Interviewer: What is the target?

Designer: A NIPSNAP domain-containing protein from a Candidatus Bathyarchaeota archaeon, possibly just one domain of it. The site combines helices with a stretch of sheet. Every structure and outcome here is a computed prediction, with no binding measurements behind it.

Interviewer: The target sequence is MAIFLLDTWTVVKGKEAENEEVVRQILQYGSKHPEAFKLVKSLRCFRQGIGGKPPGRFVLVTEFESLHDTEEFFKKIKGDSEWRKIERKWREVMDATTSESLLWADIFRELWTEK

The starting design, a 72-residue minibinder, is FPFYPYIIENDKGKKVPVLYNEDYMNPEQKAEMKRLIDEYKKGKLTSEEFVQKAKELAKRALIELKEAEKKQ

A model of the two together, with the target as the first chain:
């Protein structure tokens, strides 16, 4: 069952440049750690466009082939000191009151497969 | 990834994902999360009650960590 982790946040006022750097560092981390990120089927980061609510929201969307792969991925990165530095920077730029993380299943993929 | 997924199964075999990060939690918050997980496993909480309470605790832990870090 395809799983999408959606991490949403808004940026602490005045930290927009730092937020851009964090997003860049996440992408660079993925390219430098293929052993973990081979479990990631796709990684995309969106900034809210015109007409959205609330304005200025970001979403990082991480696709896994299963819940099992999701768990294995996080086991691989959880103890990594380089990731912990990125995570610390990320929590500094995010407004925690607006942040949310959700796991979503792709129901079209479920409907077209055996189960 | 501010929170990490954990799959928790209760006494009726119902599995739910809960997202939290122990690195954000003080000892009291870790103990409360463990208590919530135990209550779900024992069937004392519905999936909806558990997921909501765990989400609120995880978010509060992040907020409190950020407040503590500002004092540096």
């Amino acid at each position: 069952m395809a799983i999408f982790l959606l991490d949403t946040w808004t940026v602490v006022k005045g930290k927009e440049a730092e937020n851009e750097e964090v997003v860049r560092q996440i992408l660079q981390y993925g390219s430098k750690h293929p052993e973990a990120f081979k479990l990631v089927k796709s990684l995309r980061c969106f900034r809210q466009g015109i007409g959205g609510k609330p304005p200025g929201r970001f979403v990082l969307v991480t696709e896994f082939e299963s819940l099992h792969d999701t768990e294995e991925f996080f086991k691989k990165i959880k103890g990594d000191s380089e990731w912990r530095k990125i995570e610390r920077k990320w929590r500094e730029v995010m407004d925690a009151t607006t942040s949310e993380s959700l796991l979503w299943a792709d129901i079209f993929r479920e409907l077209w497969t055996e189960k | 990834f501010p929170f990490y997924p954990y799959i928790i199964e209760n006494d009726k075999g119902k599995k739910v994902p809960v997202l939290y990060n122990e690195d954000y939690m003080n000892p009291e918050q870790k103990a409360e999360m463990k208590r919530l997980i135990d209550e779900y496993k024992k069937g004392k909480l519905t999936s909806e009650e558990f997921v909501q309470k765990a989400k609120e605790l995880a978010k509060r832990a992040l907020i409190e960590l950020k407040e503590a870090e500002k004092k540096q």

How do they meet?

Designer: The binder's N-terminus and first strand lie between the target's sheet and its helices, around target Phe74. Its second strand touches target Ser101 and Leu103, and its second helix runs past target Arg91, Ala96 and Thr97. Changes are always in the binder, and each trial is compared with the working design, the best so far.

Interviewer: What does Phe1Arg + Leu19Gln + Lys55Ala do?

Designer: It is predicted to impair binding. The N-terminal Phe1 fills a hydrophobic pocket including target Leu60, Phe73 and Trp83. Arginine gives up much of that for a salt bridge to target Asp7. Gln19, on the second strand, adds hydrogen bonds to target Ser101, while helical Ala55 loses the salt bridge to target Glu100. The new polar contacts apparently cannot repay those losses.

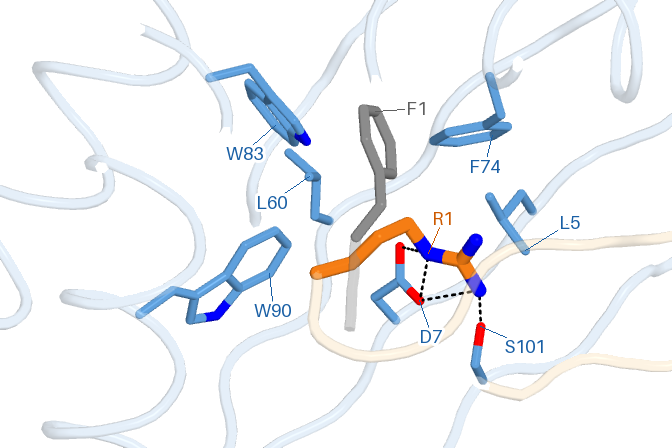
Phe1Arg near target Asp7, Phe74 and Trp83, with the old side chain gray, the new one orange and target residues blue. The close-ups each come from a single predicted structure, whose polar contacts are dashed; a bond that most other predictions lack is treated as absent in the text.

Interviewer: And Pro2Gln + Tyr4Ser + Lys59Val?

Designer: A predicted loss, with no reliable placement of the binder. In the working design, Pro2 rests against target Trp90 and Met94, Tyr4 covers target Phe74 and hydrogen-bonds to Glu87, and Lys59 reaches the target backbone at Thr97 and Ser99. Serine is probably too small to replace that ring, and valine's side chain cannot donate hydrogen bonds.

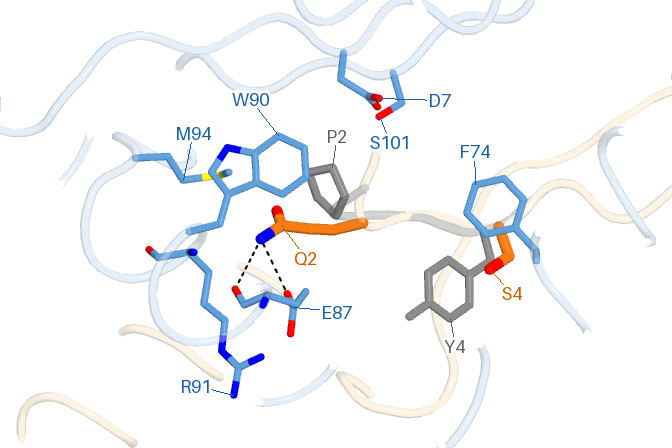
Pro2Gln + Tyr4Ser beside target Phe74, Glu87, Trp90 and Met94.

Interviewer: How does Ile7Val + Leu62Lys + Leu65Glu fare?

Designer: Binding is predicted to weaken. Val7, on the first strand, still touches target Leu67 and Glu71. On the second helix, Lys62 gains hydrogen bonds to target Ser99, but neither it nor Glu65 keeps leucine's contact with target Arg91. The binder's Glu69 also loses its salt bridge to that arginine, though Asp23 gains one. Arginine's long stem may prefer nonpolar neighbours.

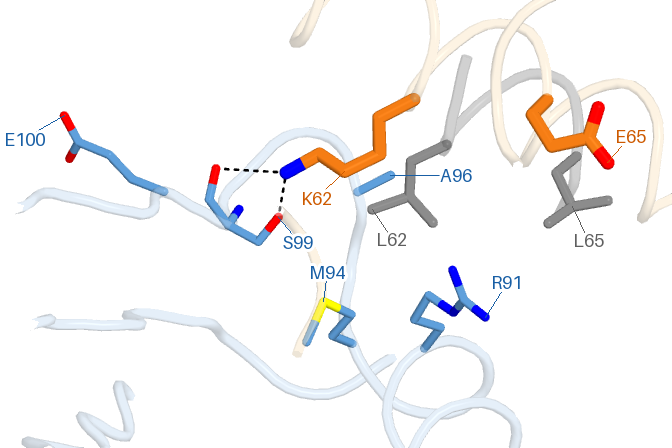
Leu62Lys + Leu65Glu near target Arg91, Ala96 and Ser99.

Interviewer: What about Pro5Leu + Asp11Lys + Tyr24Gln?

Designer: That is a predicted gain, and it becomes the working design. Pro5, on the first strand, touches target Thr70 and Phe74. Leucine extends to Leu67, Glu71 and Leu103 as well, and the binder's Ile7 gains a backbone hydrogen bond to target Glu71. In the loops, Lys11 makes no lasting contact and Gln24 mostly lets go of target Arg91. Fuller packing at position 5 is the likeliest explanation, though it isn't isolated.

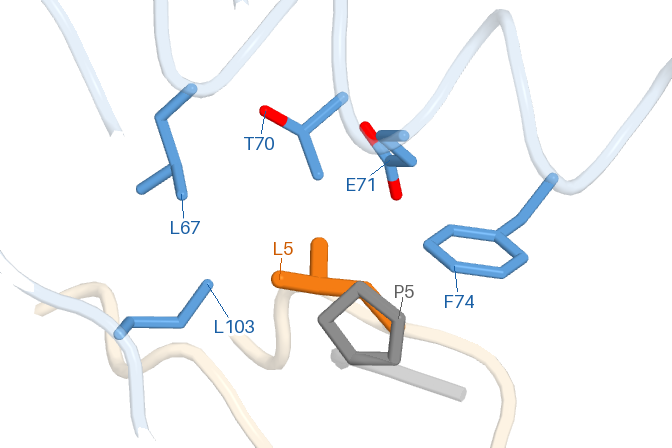
Pro5Leu among target Leu67, Thr70, Glu71, Phe74 and Leu103.

Interviewer: Where does Pro2Lys + Leu62Gln + Lys66Tyr lead?

Designer: To a large predicted loss, with the binding mode left uncertain. Pro2 and Leu62 supply nonpolar contacts, and Lys66, on the second helix, hydrogen-bonds to the target backbone at Arg91 and Met94. Tyrosine may be too bulky and rigid to imitate it, but any of these changes could be responsible.

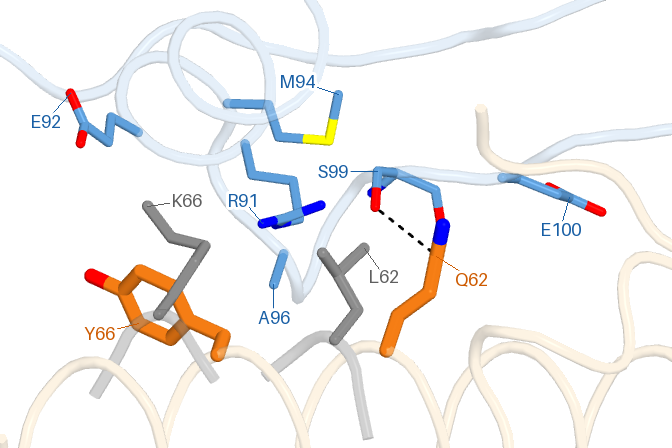
Leu62Gln + Lys66Tyr near target Arg91, Met94 and Ala96.

Interviewer: Consider Leu5Phe + Pro17Asp + Lys66Gly.

Designer: Predicted binding stays about level, so nothing is adopted. Phe5 meets the same target residues as leucine. Asp17, on the second strand, keeps target Leu103 but loses Leu67. Gly66 gives up lysine's hydrogen bonds, yet the binder's Lys70 now bonds to the backbone of target Met94, which may compensate.

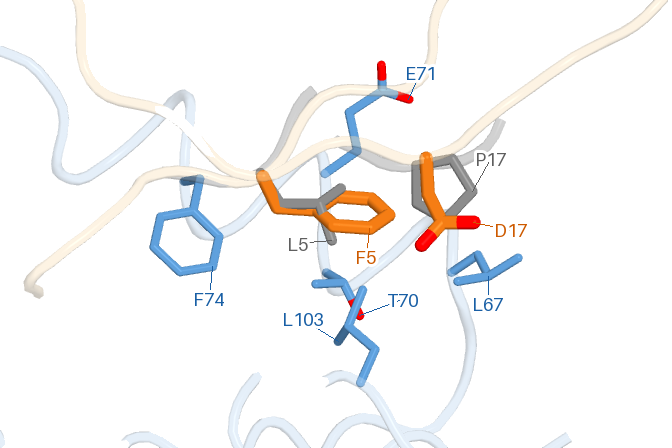
Leu5Phe + Pro17Asp near target Leu67, Phe74 and Leu103.

Interviewer: What happens with Tyr4His + Tyr6Met + Leu19Pro?

Designer: They are predicted to impair binding severely. His4 retains target Phe74 and the hydrogen bond to Glu87, but no longer lies against Lys78. Met6 cannot make tyrosine's hydrogen bond to that lysine. Pro19 loses target Leu5 and Ser101 and, lacking a backbone NH, may distort its own strand.

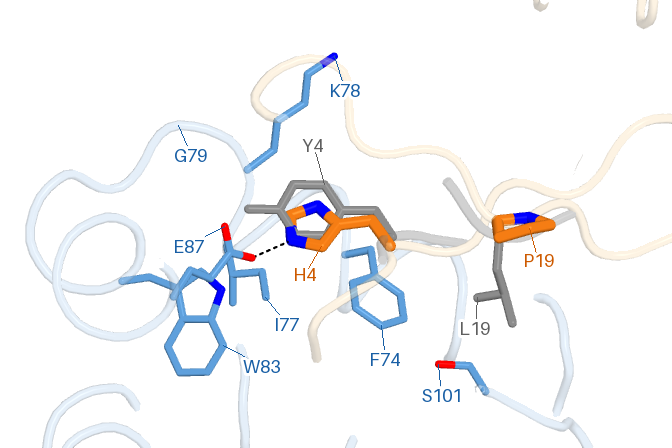
Tyr4His + Leu19Pro near target Phe74, Lys78, Glu87 and Ser101.

Interviewer: And Leu19Glu + Lys66Leu + Glu69Lys?

Designer: A large predicted loss, without a trustworthy complex to inspect. Judging from the working design, Glu19 would put a charge near target Leu5, Leu66 would forfeit the hydrogen bonds to the target backbone, and helical Lys69 would face target Arg91 with a like charge instead of a salt bridge.

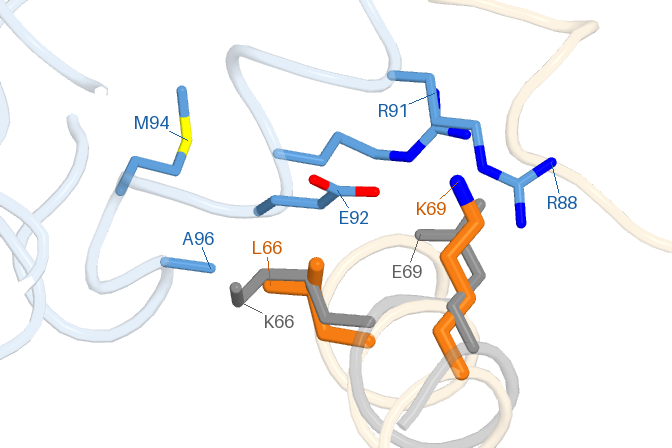
Lys66Leu + Glu69Lys laid onto the earlier design's pose, near target Arg91, Met94 and Ala96.

Interviewer: What comes of Pro2Val + Leu5Phe + Glu69Asp?

Designer: Essentially no predicted change, and the working design stands. Val2 preserves the nonpolar contact with target Trp90 and Met94, and Phe5 again matches leucine's contacts. The shorter Asp69 no longer reaches target Arg91, so that salt bridge seems dispensable here. The hydrogen bond to target Glu87 passes from the binder's Tyr4 to its Gln24.

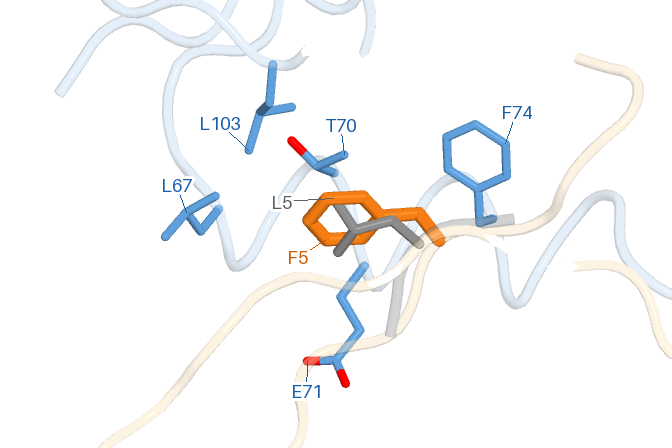
Leu5Phe beside target Leu67, Thr70, Phe74 and Leu103.

Interviewer: How about Phe1Lys + Pro2Lys + Ile63Gly?

Designer: Predicted binding falls sharply, and no convincing arrangement emerges. Lysines replace the residues occupying the target's aromatic pocket, where charges would probably be costly to bury. Glycine removes Ile63's contact with target Ala96 and Thr97 and may loosen the binder's second helix.

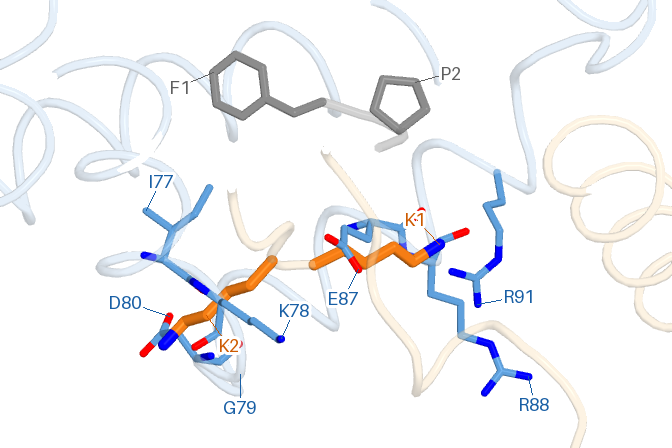
Phe1Lys + Pro2Lys laid onto the earlier design's pose, near target Lys78, Glu87 and Arg91.

Interviewer: What does Tyr6Arg + Ile7Leu + Leu65Phe do?

Designer: It is predicted to improve binding and is carried forward. Arg6 loses the hydrogen bond to target Lys78 and only grazes Glu71. Leu7 keeps target Leu67 and Glu71, and Phe65 keeps target Arg91, where a ring can suit the flat charged group. The binder's Phe1 trades target Leu60, Thr62 and Ile77 for Trp90 and a backbone hydrogen bond to Glu87. No single change can be credited.

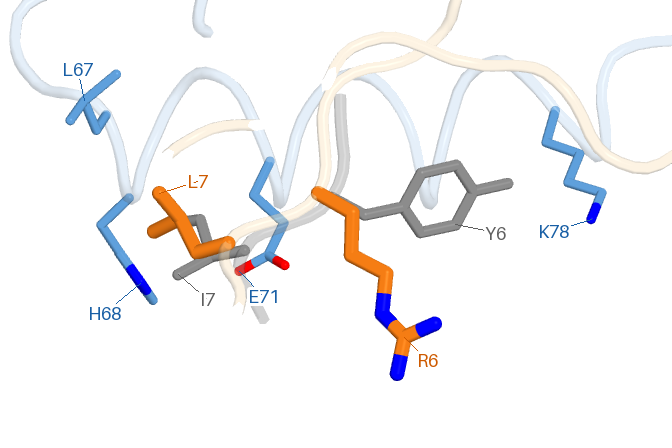
Tyr6Arg + Ile7Leu near target Leu67, Glu71 and Lys78.

Interviewer: And Leu19Tyr + Ile63Leu + Lys66Arg?

Designer: The result is a large predicted loss and an unresolved binding mode. Tyr19 may crowd target Leu5 and Ser101, Leu63 branches differently beside target Ala96 and Thr97, and arginine's broad tip may not fit where lysine meets the target backbone. Similar chemistry need not mean similar fit.

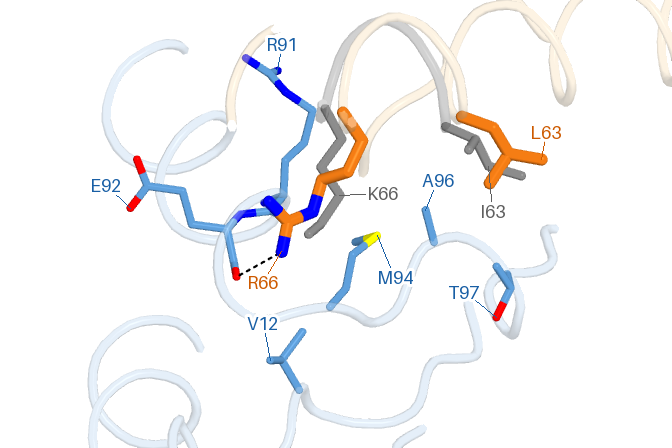
Ile63Leu + Lys66Arg near target Arg91, Met94, Ala96 and Thr97.

Interviewer: How does Leu7Val + Leu62Ile + Gln72Asn turn out?

Designer: It is predicted to impair binding greatly. Val7 keeps leucine's partners, and the C-terminal residue stays clear of the target either way. Ile62 holds target Arg91 but loses Ala96. That small difference doesn't explain so large a drop.

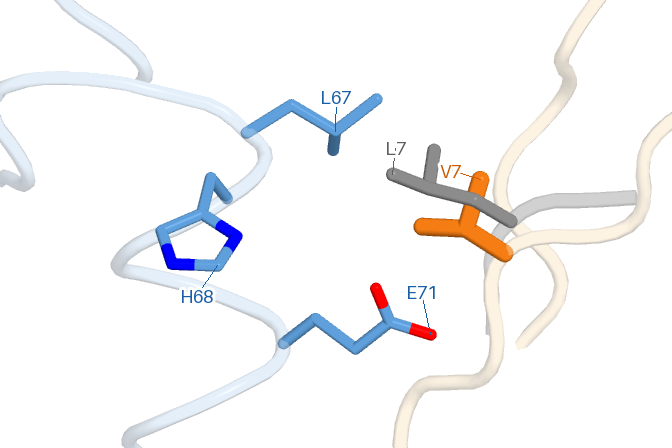
Leu7Val beside target Leu67, His68 and Glu71.

Interviewer: What about Leu5Pro + Asp38Glu + Ala58Ser?

Designer: A predicted loss. Helical positions 38 and 58 make no steady contact before or after. Restoring Pro5 loses target Glu71, and the binder's Leu7 stops packing against target Leu67 and Glu71. This supports the idea that a larger hydrophobic residue at position 5 helps seat the strand.

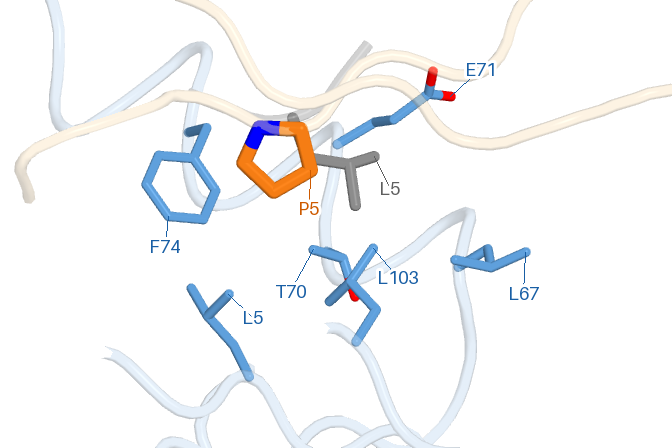
Leu5Pro among target Leu67, Thr70, Glu71 and Phe74.

Interviewer: And Val16Ala + Ser47Ala + Glu49Gln?

Designer: These give a predicted gain and join the working design. Position 16 is on the second strand, the others are on the second helix, and none touches the target steadily before or after. The binder's Lys55 gains packing against target Glu100, but the contacts otherwise leave the gain unexplained.

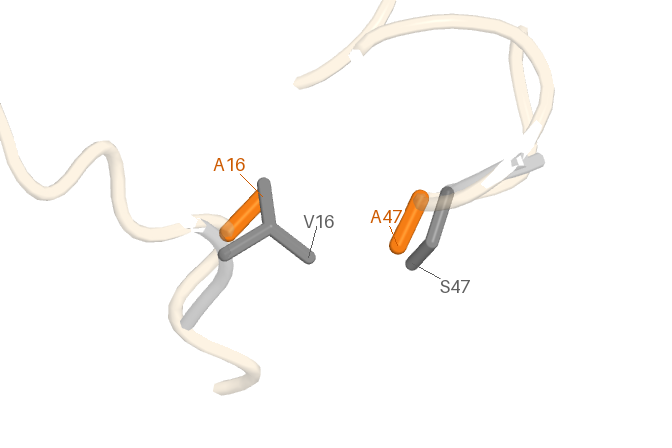
Val16Ala + Ser47Ala, with no target residue close enough to be drawn.

Interviewer: What follows from Phe1Val + Phe3Tyr + Arg6Asn?

Designer: Binding is predicted to suffer. Val1 leaves target Phe73, Phe74, Trp83 and Trp90 for Glu100 and Ser101, with a backbone hydrogen bond to Asp7. On the first strand, Tyr3 touches target Ser101 as phenylalanine does, and Asn6 loses only a glancing contact. Vacating the aromatic pocket is the probable cost.

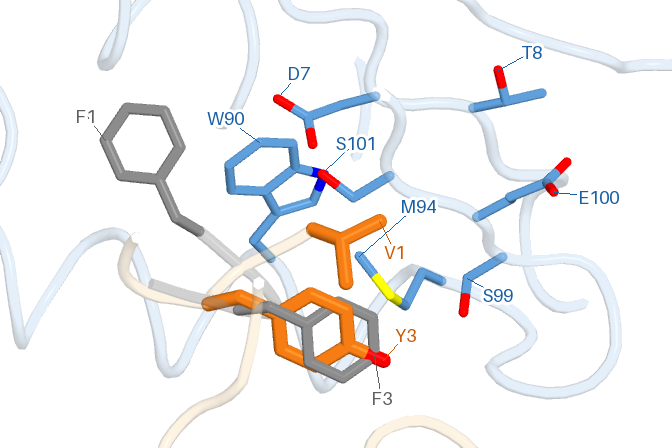
Phe1Val + Phe3Tyr, with the old binder laid onto the new pose, near target Asp7, Trp90, Glu100 and Ser101.

Interviewer: How does Phe3Tyr + Leu7Gln + Lys66Met fare?

Designer: It brings a steep predicted loss. Tyr3 still meets target Ser101, and Gln7 even adds a hydrogen bond to target Glu71. Met66 stays against target Arg91 and Ala96 but cannot make lysine's hydrogen bonds. Unlike with glycine, the binder's Lys70 doesn't step in, which may matter.

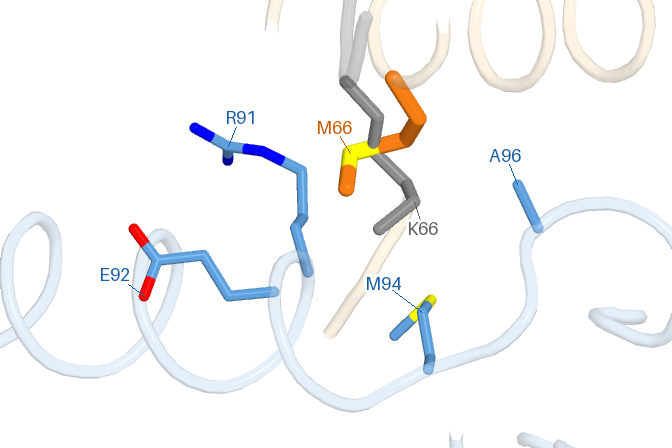
Lys66Met near target Arg91, Met94 and Ala96.

Interviewer: And Tyr4Phe + Leu5Lys + Gln24Glu?

Designer: That is predicted to impair binding heavily, leaving the binder's position in doubt. Phe4 lacks the hydroxyl that bonds to target Glu87, Lys5 would bring charge between target Phe74 and Leu103, and Glu24 adds an acid to a loop near Glu87. Their shares can't be separated.

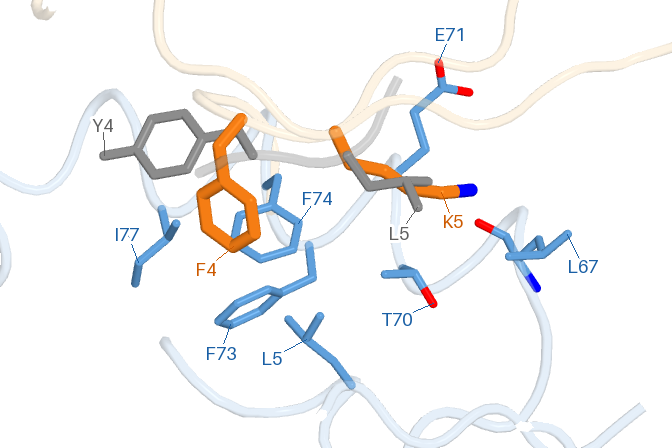
Tyr4Phe + Leu5Lys laid onto the earlier design's pose, near target Leu67, Thr70 and Phe74.

Interviewer: Which design is best overall?

Designer: The one combining Pro5Leu + Asp11Lys + Tyr24Gln, Tyr6Arg + Ile7Leu + Leu65Phe and Val16Ala + Ser47Ala + Glu49Gln. It shows a large predicted gain over the start, with a confidently modelled interface. Its sequence is FPFYLRLIENKKGKKAPVLYNEDQMNPEQKAEMKRLIDEYKKGKLTAEQFVQKAKELAKRALIEFKEAEKKQ

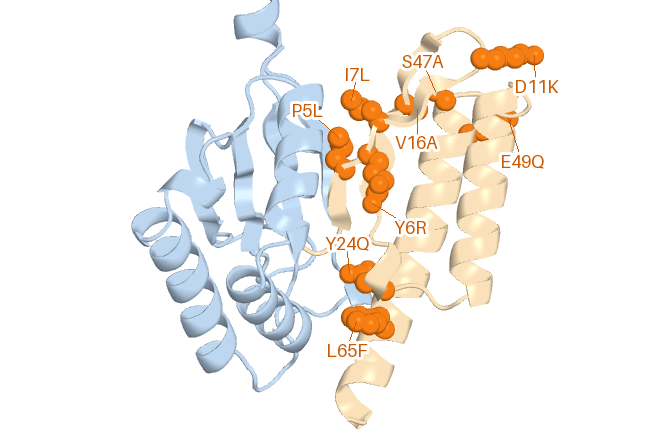
The whole final complex, with the target pale blue, the binder pale orange and side chains that differ from the start as orange spheres.

Interviewer: So what does this target want from a binder?

Designer: The predictions favor a hydrophobic N-terminus and first strand. That means Phe1 in the target's aromatic pocket, proline or valine at position 2 against target Trp90, Tyr4 over target Phe74, leucine or phenylalanine at 5, and Leu7 beside target Leu67. On the second strand, they favor keeping Leu19 against the target's sheet.

Along the binder's second helix, they favor nonpolar Leu62, Ile63 and Phe65 against target Arg91, Ala96 and Thr97, with Lys55 paired to target Glu100 and Lys59 and Lys66 bonding to the target backbone. Binder positions 6 and 69 look more forgiving.

They disfavor charges at binder positions 1, 2 and 5, proline in the strands at 5 or 19, and trading nonpolar packing for extra hydrogen bonds. Because the changes come in groups, each preference is an inference.